# Designing a nanobody against a PadR domain protein

The target is the transcription regulator PadR N-terminal domain-containing protein from Bacteroidetes bacterium CG12_big_fil_rev_8_21_14_0_65_60_17.

Target sequence: MSTKSLTGASITAVILSILQNGDSYGYDIISQVRERSGSQIEWKAGSLYPVMHRMQTNGWIEDYWLEPEGERRRRYYRITEKGRTALAQERQKWMMFHNILVGLWGDTGPVPEAS

Starting nanobody, numbered sequentially: QVQLQESGGGLVQPGGSLRLSCAASGSIVRINQVGWYRQAPGKQREPVAISFRNGRRAYAEPVKGRFTISRDNAQNKVYLQMNSLKPEDTAVYYCWLHDGVTRRESWGQGTQVTVSS

Modelled complex:
């Protein structure tokens, strides 16, 4: 599944959630998404960084440069307070939709497998 | 809500060394990231050195090779060893951490480092 097959709100919430757990960089973000999706989602850097840029413009994340030991410099990202607020609002919306769907699915009962 | 207190700042000659210490009010063993930022007069606060959750350490380009971050989880302390100090390193240095449990950051009050002949 490419980055293009996800909504911008979904991608933003995933990135903010990763950064809420700690600062990270593009390759690490891609790797975390791949691992958590069981390799069903493989984001490409060329698709990720435009999203990161928009999130920076919105003030939700900031970047900085550091040099890891034994490596060349990397661009790290951190979530801002505005980003934490945006994430909280997005999580509330998803939980609301989740609760609505679970209720509706419960109303239909189990589907018979064979008759 | 971890509180941070820096110490070890002061006046030092160019080429000298200082070791900054940061005492945390609670356990830091579960802390995702610990680090040091600095702010020179009239400039934005900038990262200096960060120790990430996986044990990797990263440094700002101007300090790489001269500064070393370390932590002592048993004593809940974070250190910044600063060698070969330059006048450009003059700033207020802040201890910082990102608490993995609360997902919030904490900042110290800062300690002044002045590098001058």
């Amino acid at each position: 599944m490419s980055t293009k097959s996800l909504t911008g709100a979904s991608i933003t919430a995933v990135i903010l959630s990763i950064l809420q757990n700690g600062d990270s960089y593009g390759y690490d973000i891609i790797s975390q998404v791949r691992e958590r999706s069981g390799s069903q989602i493989e984001w490409k850097a060329g698709s990720l960084y435009p999203v990161m840029h928009r999130m920076q413009t919105n003030g939700w994340i900031e970047d900085y440069w550091l040099e890891p030991e034994g490596e060349r410099r990397r661009r790290y990202y951190r979530i801002t307070e505005k980003g934490r607020t945006a994430l909280a609002q997005e999580r509330q919306k998803w939980m609301m939709f989740h609760n609505i769907l679970v209720g509706l699915w419960g109303d239909t009962g189990p589907v018979p497998e064979a008759s | 809500q971890v509180q941070l207190q820096e110490s070890g700042g002061g006046l030092v000659q160019p080429g000298g060394s200082l070791r900054l210490s940061c005492a945390a009010s609670g356990s830091i063993v579960r802390i995702n990231q610990v680090g040091w930022y600095r702010q020179a007069p009239g400039k934005q606060r900038e990262p200096v050195a960060i120790s990430f959750r996986n044990g990797r350490r990263a440094y700002a380009e101007p300090v790489k090779g001269r500064f070393t971050i370390s932590r002592d989880n048993a004593q809940n302390k974070v250190y910044l060893q600063m060698n070969s100090l330059k006048p450009e390193d003059t700033a207020v240095y802040y201890c910082w951490l990102h608490d993995g449990v609360t997902r919030r950051e904490s900042w110290g009050q800062g300690t002044q480092v002045t590098v001058s002949s």

All structures and binding effects here are computed, and only experiments could confirm them.

## Step 1: V101E

The predicted interaction between the target and the V101E variant is essentially unaffected. Neither valine nor glutamate holds a lasting contact from this CDR3 position, so the added charge probably has little to act on. The starting sequence remains the working design.

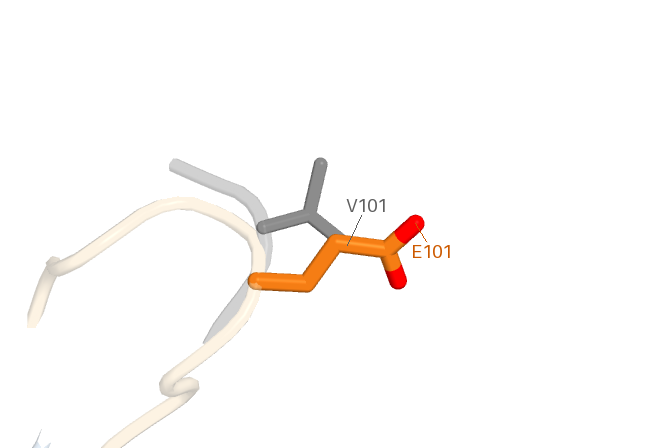
V101E, with no target residue near enough to draw; in close-ups the old side chain is gray, the new one orange and target residues blue. Dashes in these pictures mark polar contacts in a single prediction; the description keeps to bonds found in a majority of the models.

## Step 2: Q33K

In the Q33K variant, predicted recognition of the target is far poorer. Q33, in CDR1, rests against target loop residues G22 and D23 and hydrogen-bonds to the D23 backbone. Lysine might seem a natural partner for that aspartate, but the variant has no reliable modelled pose. Q33 stays.

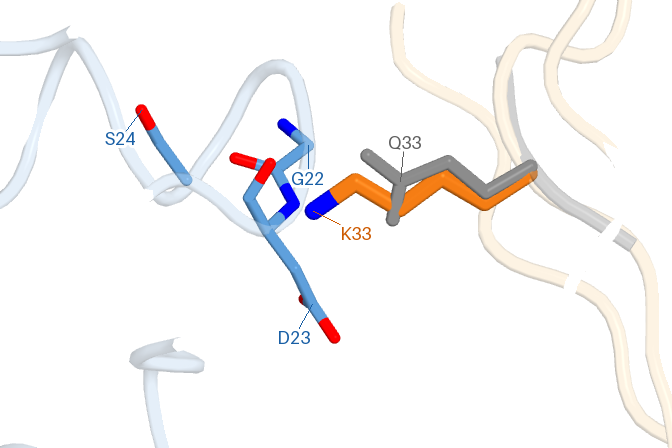
Q33K laid onto the earlier design's pose, with target G22, D23 and S24.

## Step 3: F52W and R103I

Once F52W and R103I are in the sequence, predicted affinity is lower. In CDR2, F52 touches target D23, L66 and Y76, whereas tryptophan keeps only Y76. In CDR3, isoleucine still meets target Q20 but loses arginine's hydrogen bonds to Q20, N21 and R84. Either replacement could be responsible, and neither is kept.

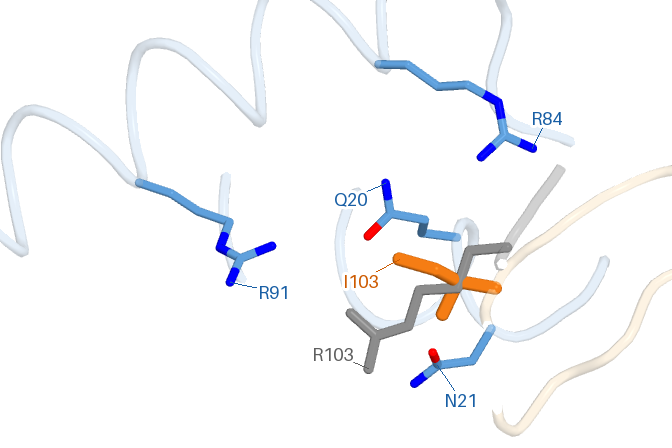
R103I with target Q20, N21, R84 and R91.

## Step 4: A58I

Following A58I, the nanobody is expected to bind much more weakly. A58, in CDR2, nestles against target L66 and P68, and with isoleucine no dependable pose emerges. The spot is hydrophobic, but probably too tight for a large branched side chain. Alanine stays.

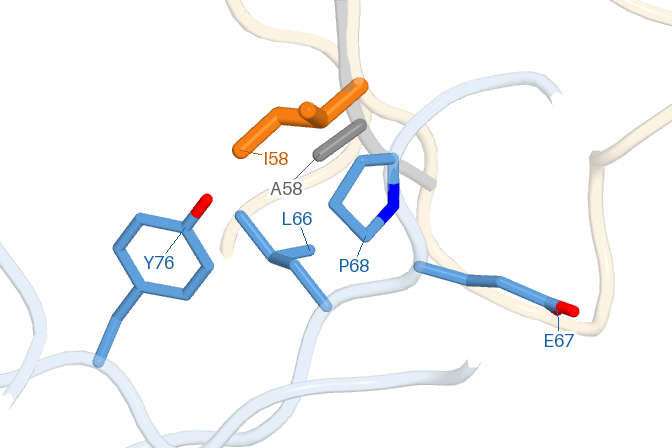
A58I with target L66, E67, P68 and Y76.

## Step 5: Q33F

The modelled interaction with the Q33F variant suffers badly, and the replacement is dropped. Like lysine, phenylalanine leaves the pose uncertain. Its bulky ring cannot donate a conventional hydrogen bond, which suggests that glutamine's shape and amide suit the target's G22–D23 loop.

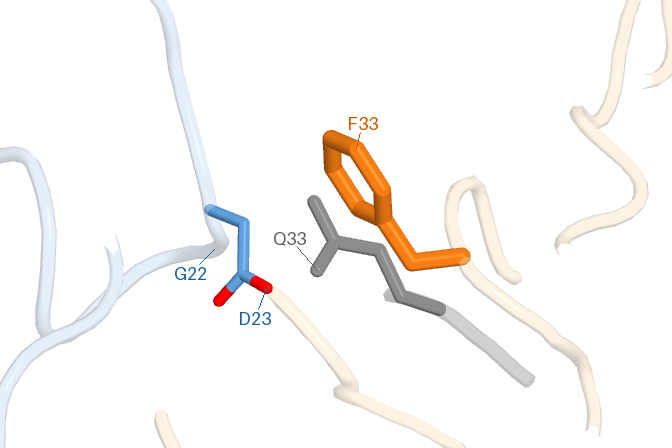
Q33F with target G22 and D23.

## Step 6: I50F

In the I50F variant, computed recognition is poorer. Both side chains lie against Y64 and L66 on a target strand, but other binder contacts slip: F52 leaves target L66, E61 leaves target E67, and K64 loses its hydrogen bond to the target's E71 backbone. The larger ring may shift CDR2 out of place. I50 is retained.

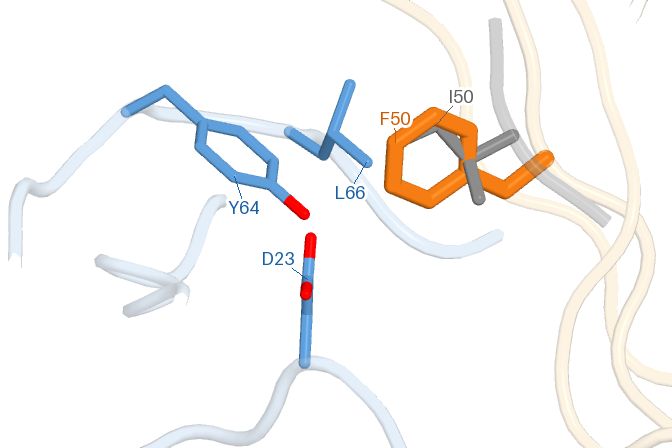
I50F with target D23, Y64 and L66.

## Step 7: N32G and Q33R

With N32G and Q33R in the sequence, expected affinity is far lower. These CDR1 residues normally hydrogen-bond to the target backbone at N21 and D23, and the variant cannot be placed with confidence. The result fits the earlier sensitivity at position 33, though glycine may contribute. Both are discarded.

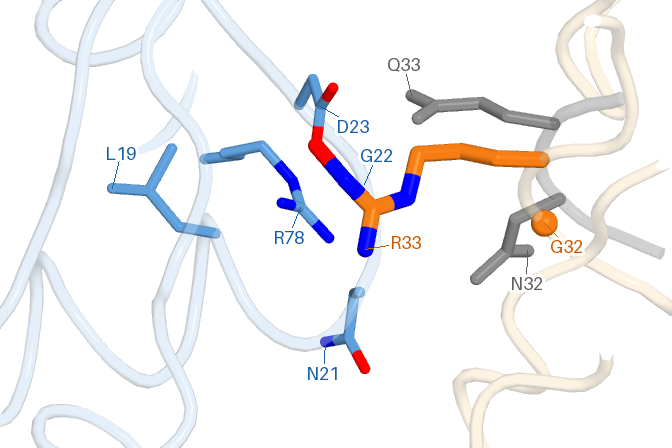
Q33R and N32G with target L19, N21, G22, D23 and R78.

## Step 8: W96D

Following W96D, the nanobody is predicted to bind more strongly. W96, at the base of CDR3, only grazes target D23 and R78, and aspartate has no persistent contact. Binder Q33 gains a hydrogen bond to target D23 while leaving G22, and binder R103 loosens its hold on target Q20 and N21. Removing the bulky ring may let its neighbors resettle, but the contacts do not clearly explain the gain. W96D joins the working design.

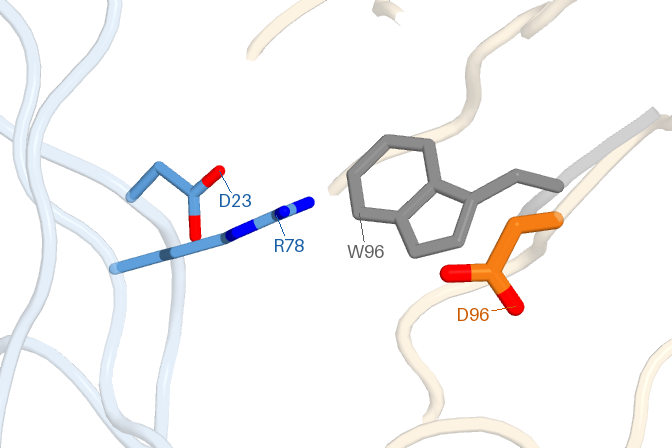
W96D with target D23 and R78.

## Step 9: H98V

The predicted interaction benefits from H98V, which is carried forward. This CDR3 histidine lies against target Q20, N21 and G22 and hydrogen-bonds to the Q20 backbone, while valine only brushes those residues. A smaller side chain may fit more easily here, although the contacts alone would not suggest an improvement.

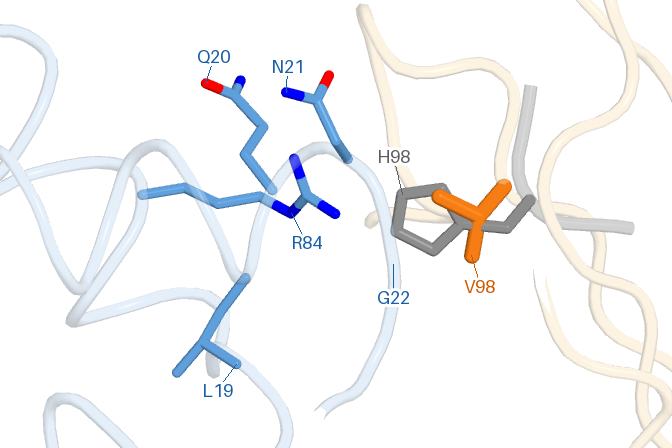
H98V with target L19, Q20, N21, G22 and R84.

## Step 10: R57Y and A58V

In the variant with R57Y and A58V, modelled recognition is much poorer. R57, in CDR2, holds target E69 through a salt bridge and a backbone-to-backbone hydrogen bond, and tyrosine keeps neither. Valine still touches target L66 and P68. Losing the charge pair and crowding position 58 are both plausible causes, and the working design takes neither replacement.

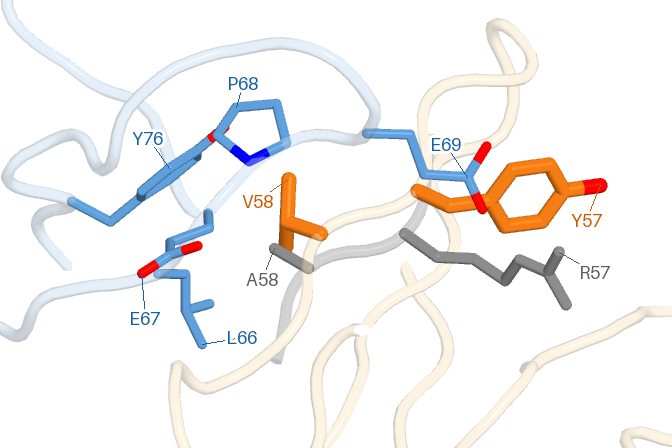
A58V and R57Y with target L66, E67, P68, E69 and Y76.

## Step 11: V101R

Once V101R is in the sequence, predicted affinity is about the same. In the working design, the V101 backbone now hydrogen-bonds to target Q20, which arginine merely skims. With both charges tolerated, this side chain seems to matter little. Valine remains.

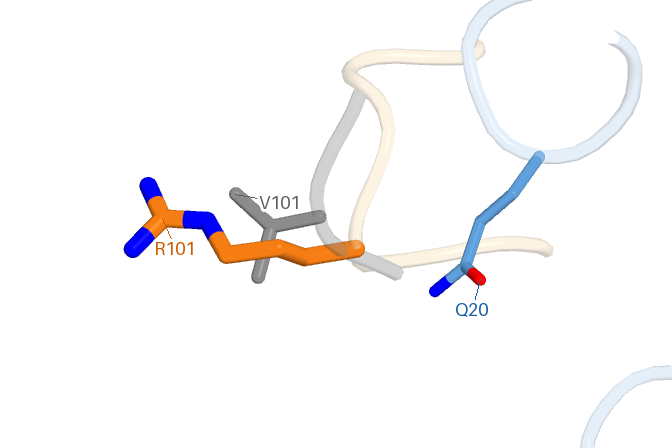
V101R with target Q20.

## Step 12: F52L

Following F52L, computed binding is weaker. Phenylalanine sits against target D23 and Y76, but leucine hardly reaches them, and binder I50 shifts from target Y64 to Y76. Together with the tryptophan variant, this suggests that a phenyl ring best fills the space. F52 stays.

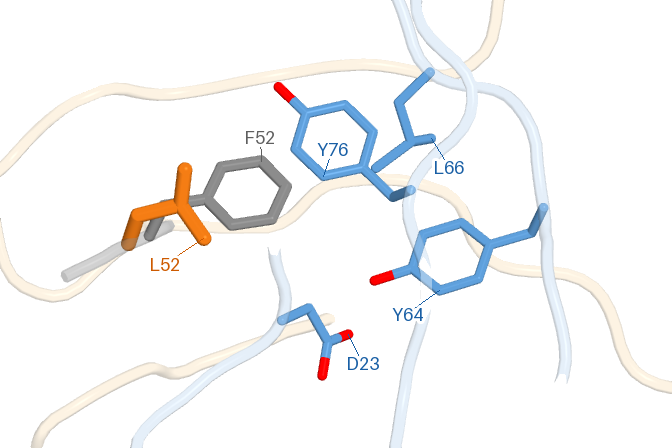
F52L with target D23, Y64, L66 and Y76.

## Step 13: V98N

The interaction with the V98N variant is predicted to be roughly unchanged. Asparagine replaces valine's light touch with a hydrogen bond to the target's Q20 backbone, like the one histidine made. Compact size therefore seems more relevant than that bond. The working design keeps valine.

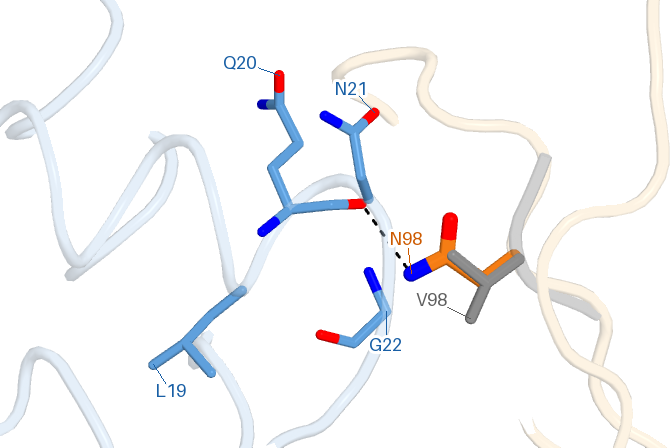
V98N with target L19, Q20, N21 and G22.

## Step 14: N32S and R103G

In the variant with N32S and R103G, predicted recognition is better. Serine preserves asparagine's hydrogen bond to the target's N21 backbone. By now R103 forms a salt bridge with target D23, but also sits near the positive R78 and R84. Glycine gives up that bridge, removes the repulsion and hydrogen-bonds to R84 through its backbone, while binder E105 regains a salt bridge with target R78. Charge relief may explain the gain, though neither replacement is tested alone. Both enter the working design.

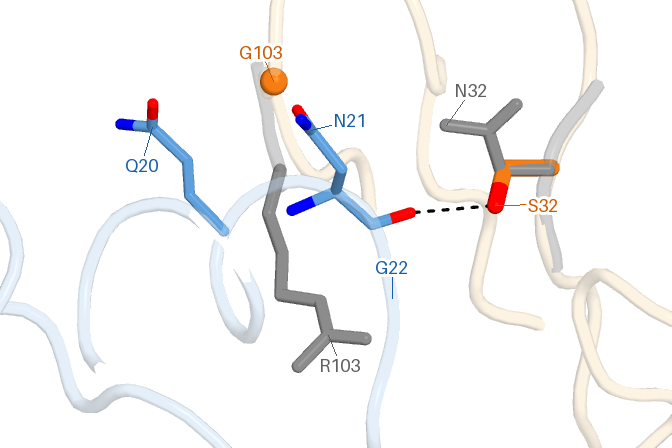
R103G and N32S, with the old binder laid onto the new pose, beside target Q20, N21 and G22.

## Step 15: V98Q and G103A

With V98Q and G103A in place, expected affinity is lower. Valine now rests against target N21, whereas the longer glutamine makes only glancing contacts around that loop. Alanine loses glycine's hydrogen bond to target R84. Binder S32 also releases target N21, and E105 releases target R84, despite new hydrogen bonds from binder Y37 and R53. Added bulk at either position could be the cause, and neither replacement is kept.

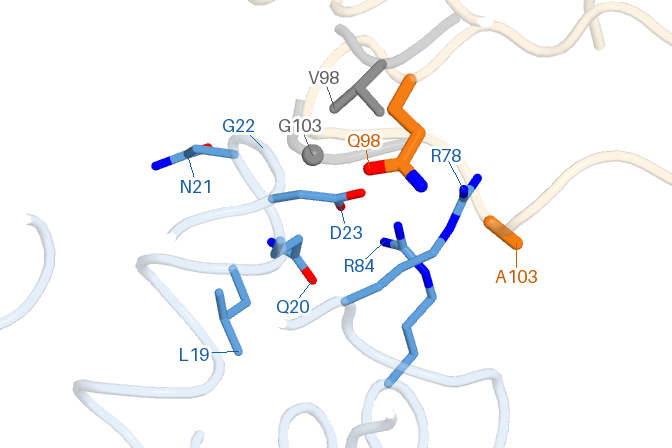
V98Q and G103A with target L19, Q20, N21, G22, D23, R78 and R84.

## Step 16: G103D

Following G103D, the nanobody is predicted to bind more weakly. Aspartate might be expected to pair with target R84, but it lands near the negative E81 instead. The backbone hydrogen bond to R84 disappears, as does the salt bridge from binder E105 to that arginine. Glycine, which stays, probably suits this helix of mixed charges by bringing no side chain to it.

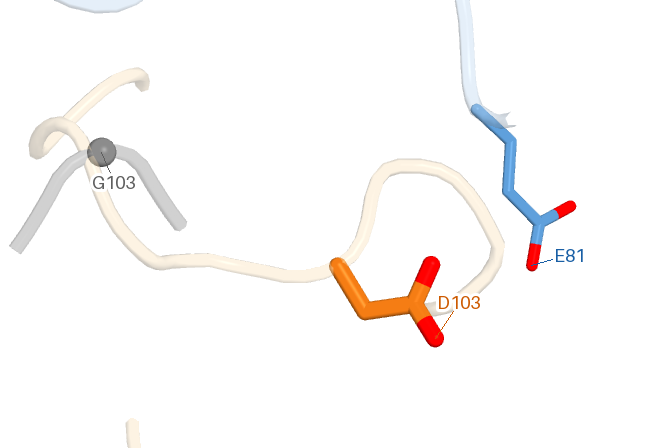
G103D, with the old binder laid onto the new pose, beside target E81.

## Step 17: A58K and D99Y

The computed interaction suffers heavily with A58K and D99Y, and no trustworthy pose is found. A58 is tucked against target L66, P68 and Y76, while D99, in CDR3, only skirts target N21. A long, charged lysine probably fits poorly in alanine's space, although tyrosine could share the blame. Both are dropped.

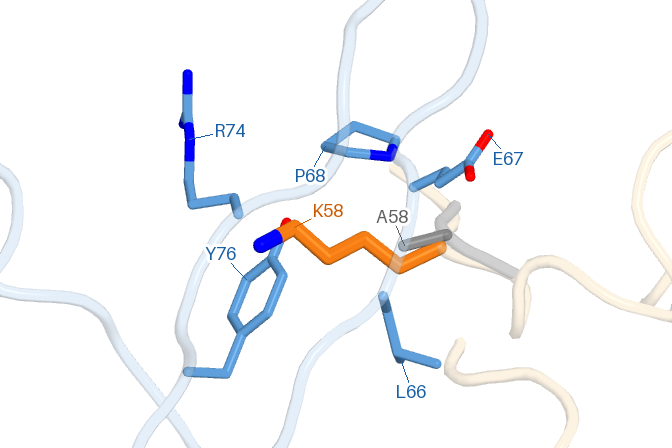
A58K laid onto the earlier design's pose, with target L66, E67, P68, R74 and Y76.

## The resulting design

The best design comes from step 14 and carries N32S, W96D, H98V and R103G. It is predicted to bind far better than the starting nanobody, with a confidently modelled interface.

Final sequence: QVQLQESGGGLVQPGGSLRLSCAASGSIVRISQVGWYRQAPGKQREPVAISFRNGRRAYAEPVKGRFTISRDNAQNKVYLQMNSLKPEDTAVYYCDLVDGVTGRESWGQGTQVTVSS

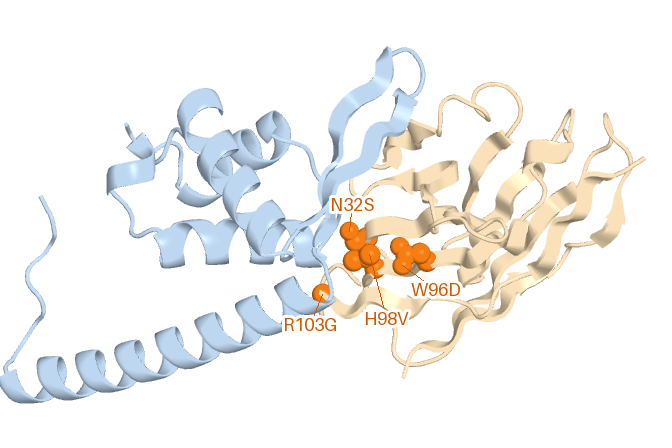
The whole final complex, with the target pale blue, the binder pale orange and side chains that differ from the start as orange spheres.

## What the predictions favor

Against target Y64, L66, P68 and Y76, the predictions favor closely fitted hydrophobic side chains: I50, F52 and A58, supported by framework P47. Avoid enlarging 50 or 58, or shrinking 52.

The target's acidic E67, E69 and E71 pair with binder K64, R57 and R56, respectively, alongside backbone hydrogen bonds from R57 and Y59. Binder R53 adds a salt bridge to target D28. These positive charges look worth keeping, though none is tested alone.

At target N21–D23, the predictions favor glutamine at binder position 33 and accept serine or asparagine at 32. Avoid basic or aromatic replacements at 33.

In CDR3, smaller residues generally fare better: aspartate over tryptophan at 96, valine or asparagine at 98, and glycine at 103, with E105 pairing with target R78 and R84. Position 101 tolerates either charge, but charge at 103 is best avoided, as the target presents both signs nearby.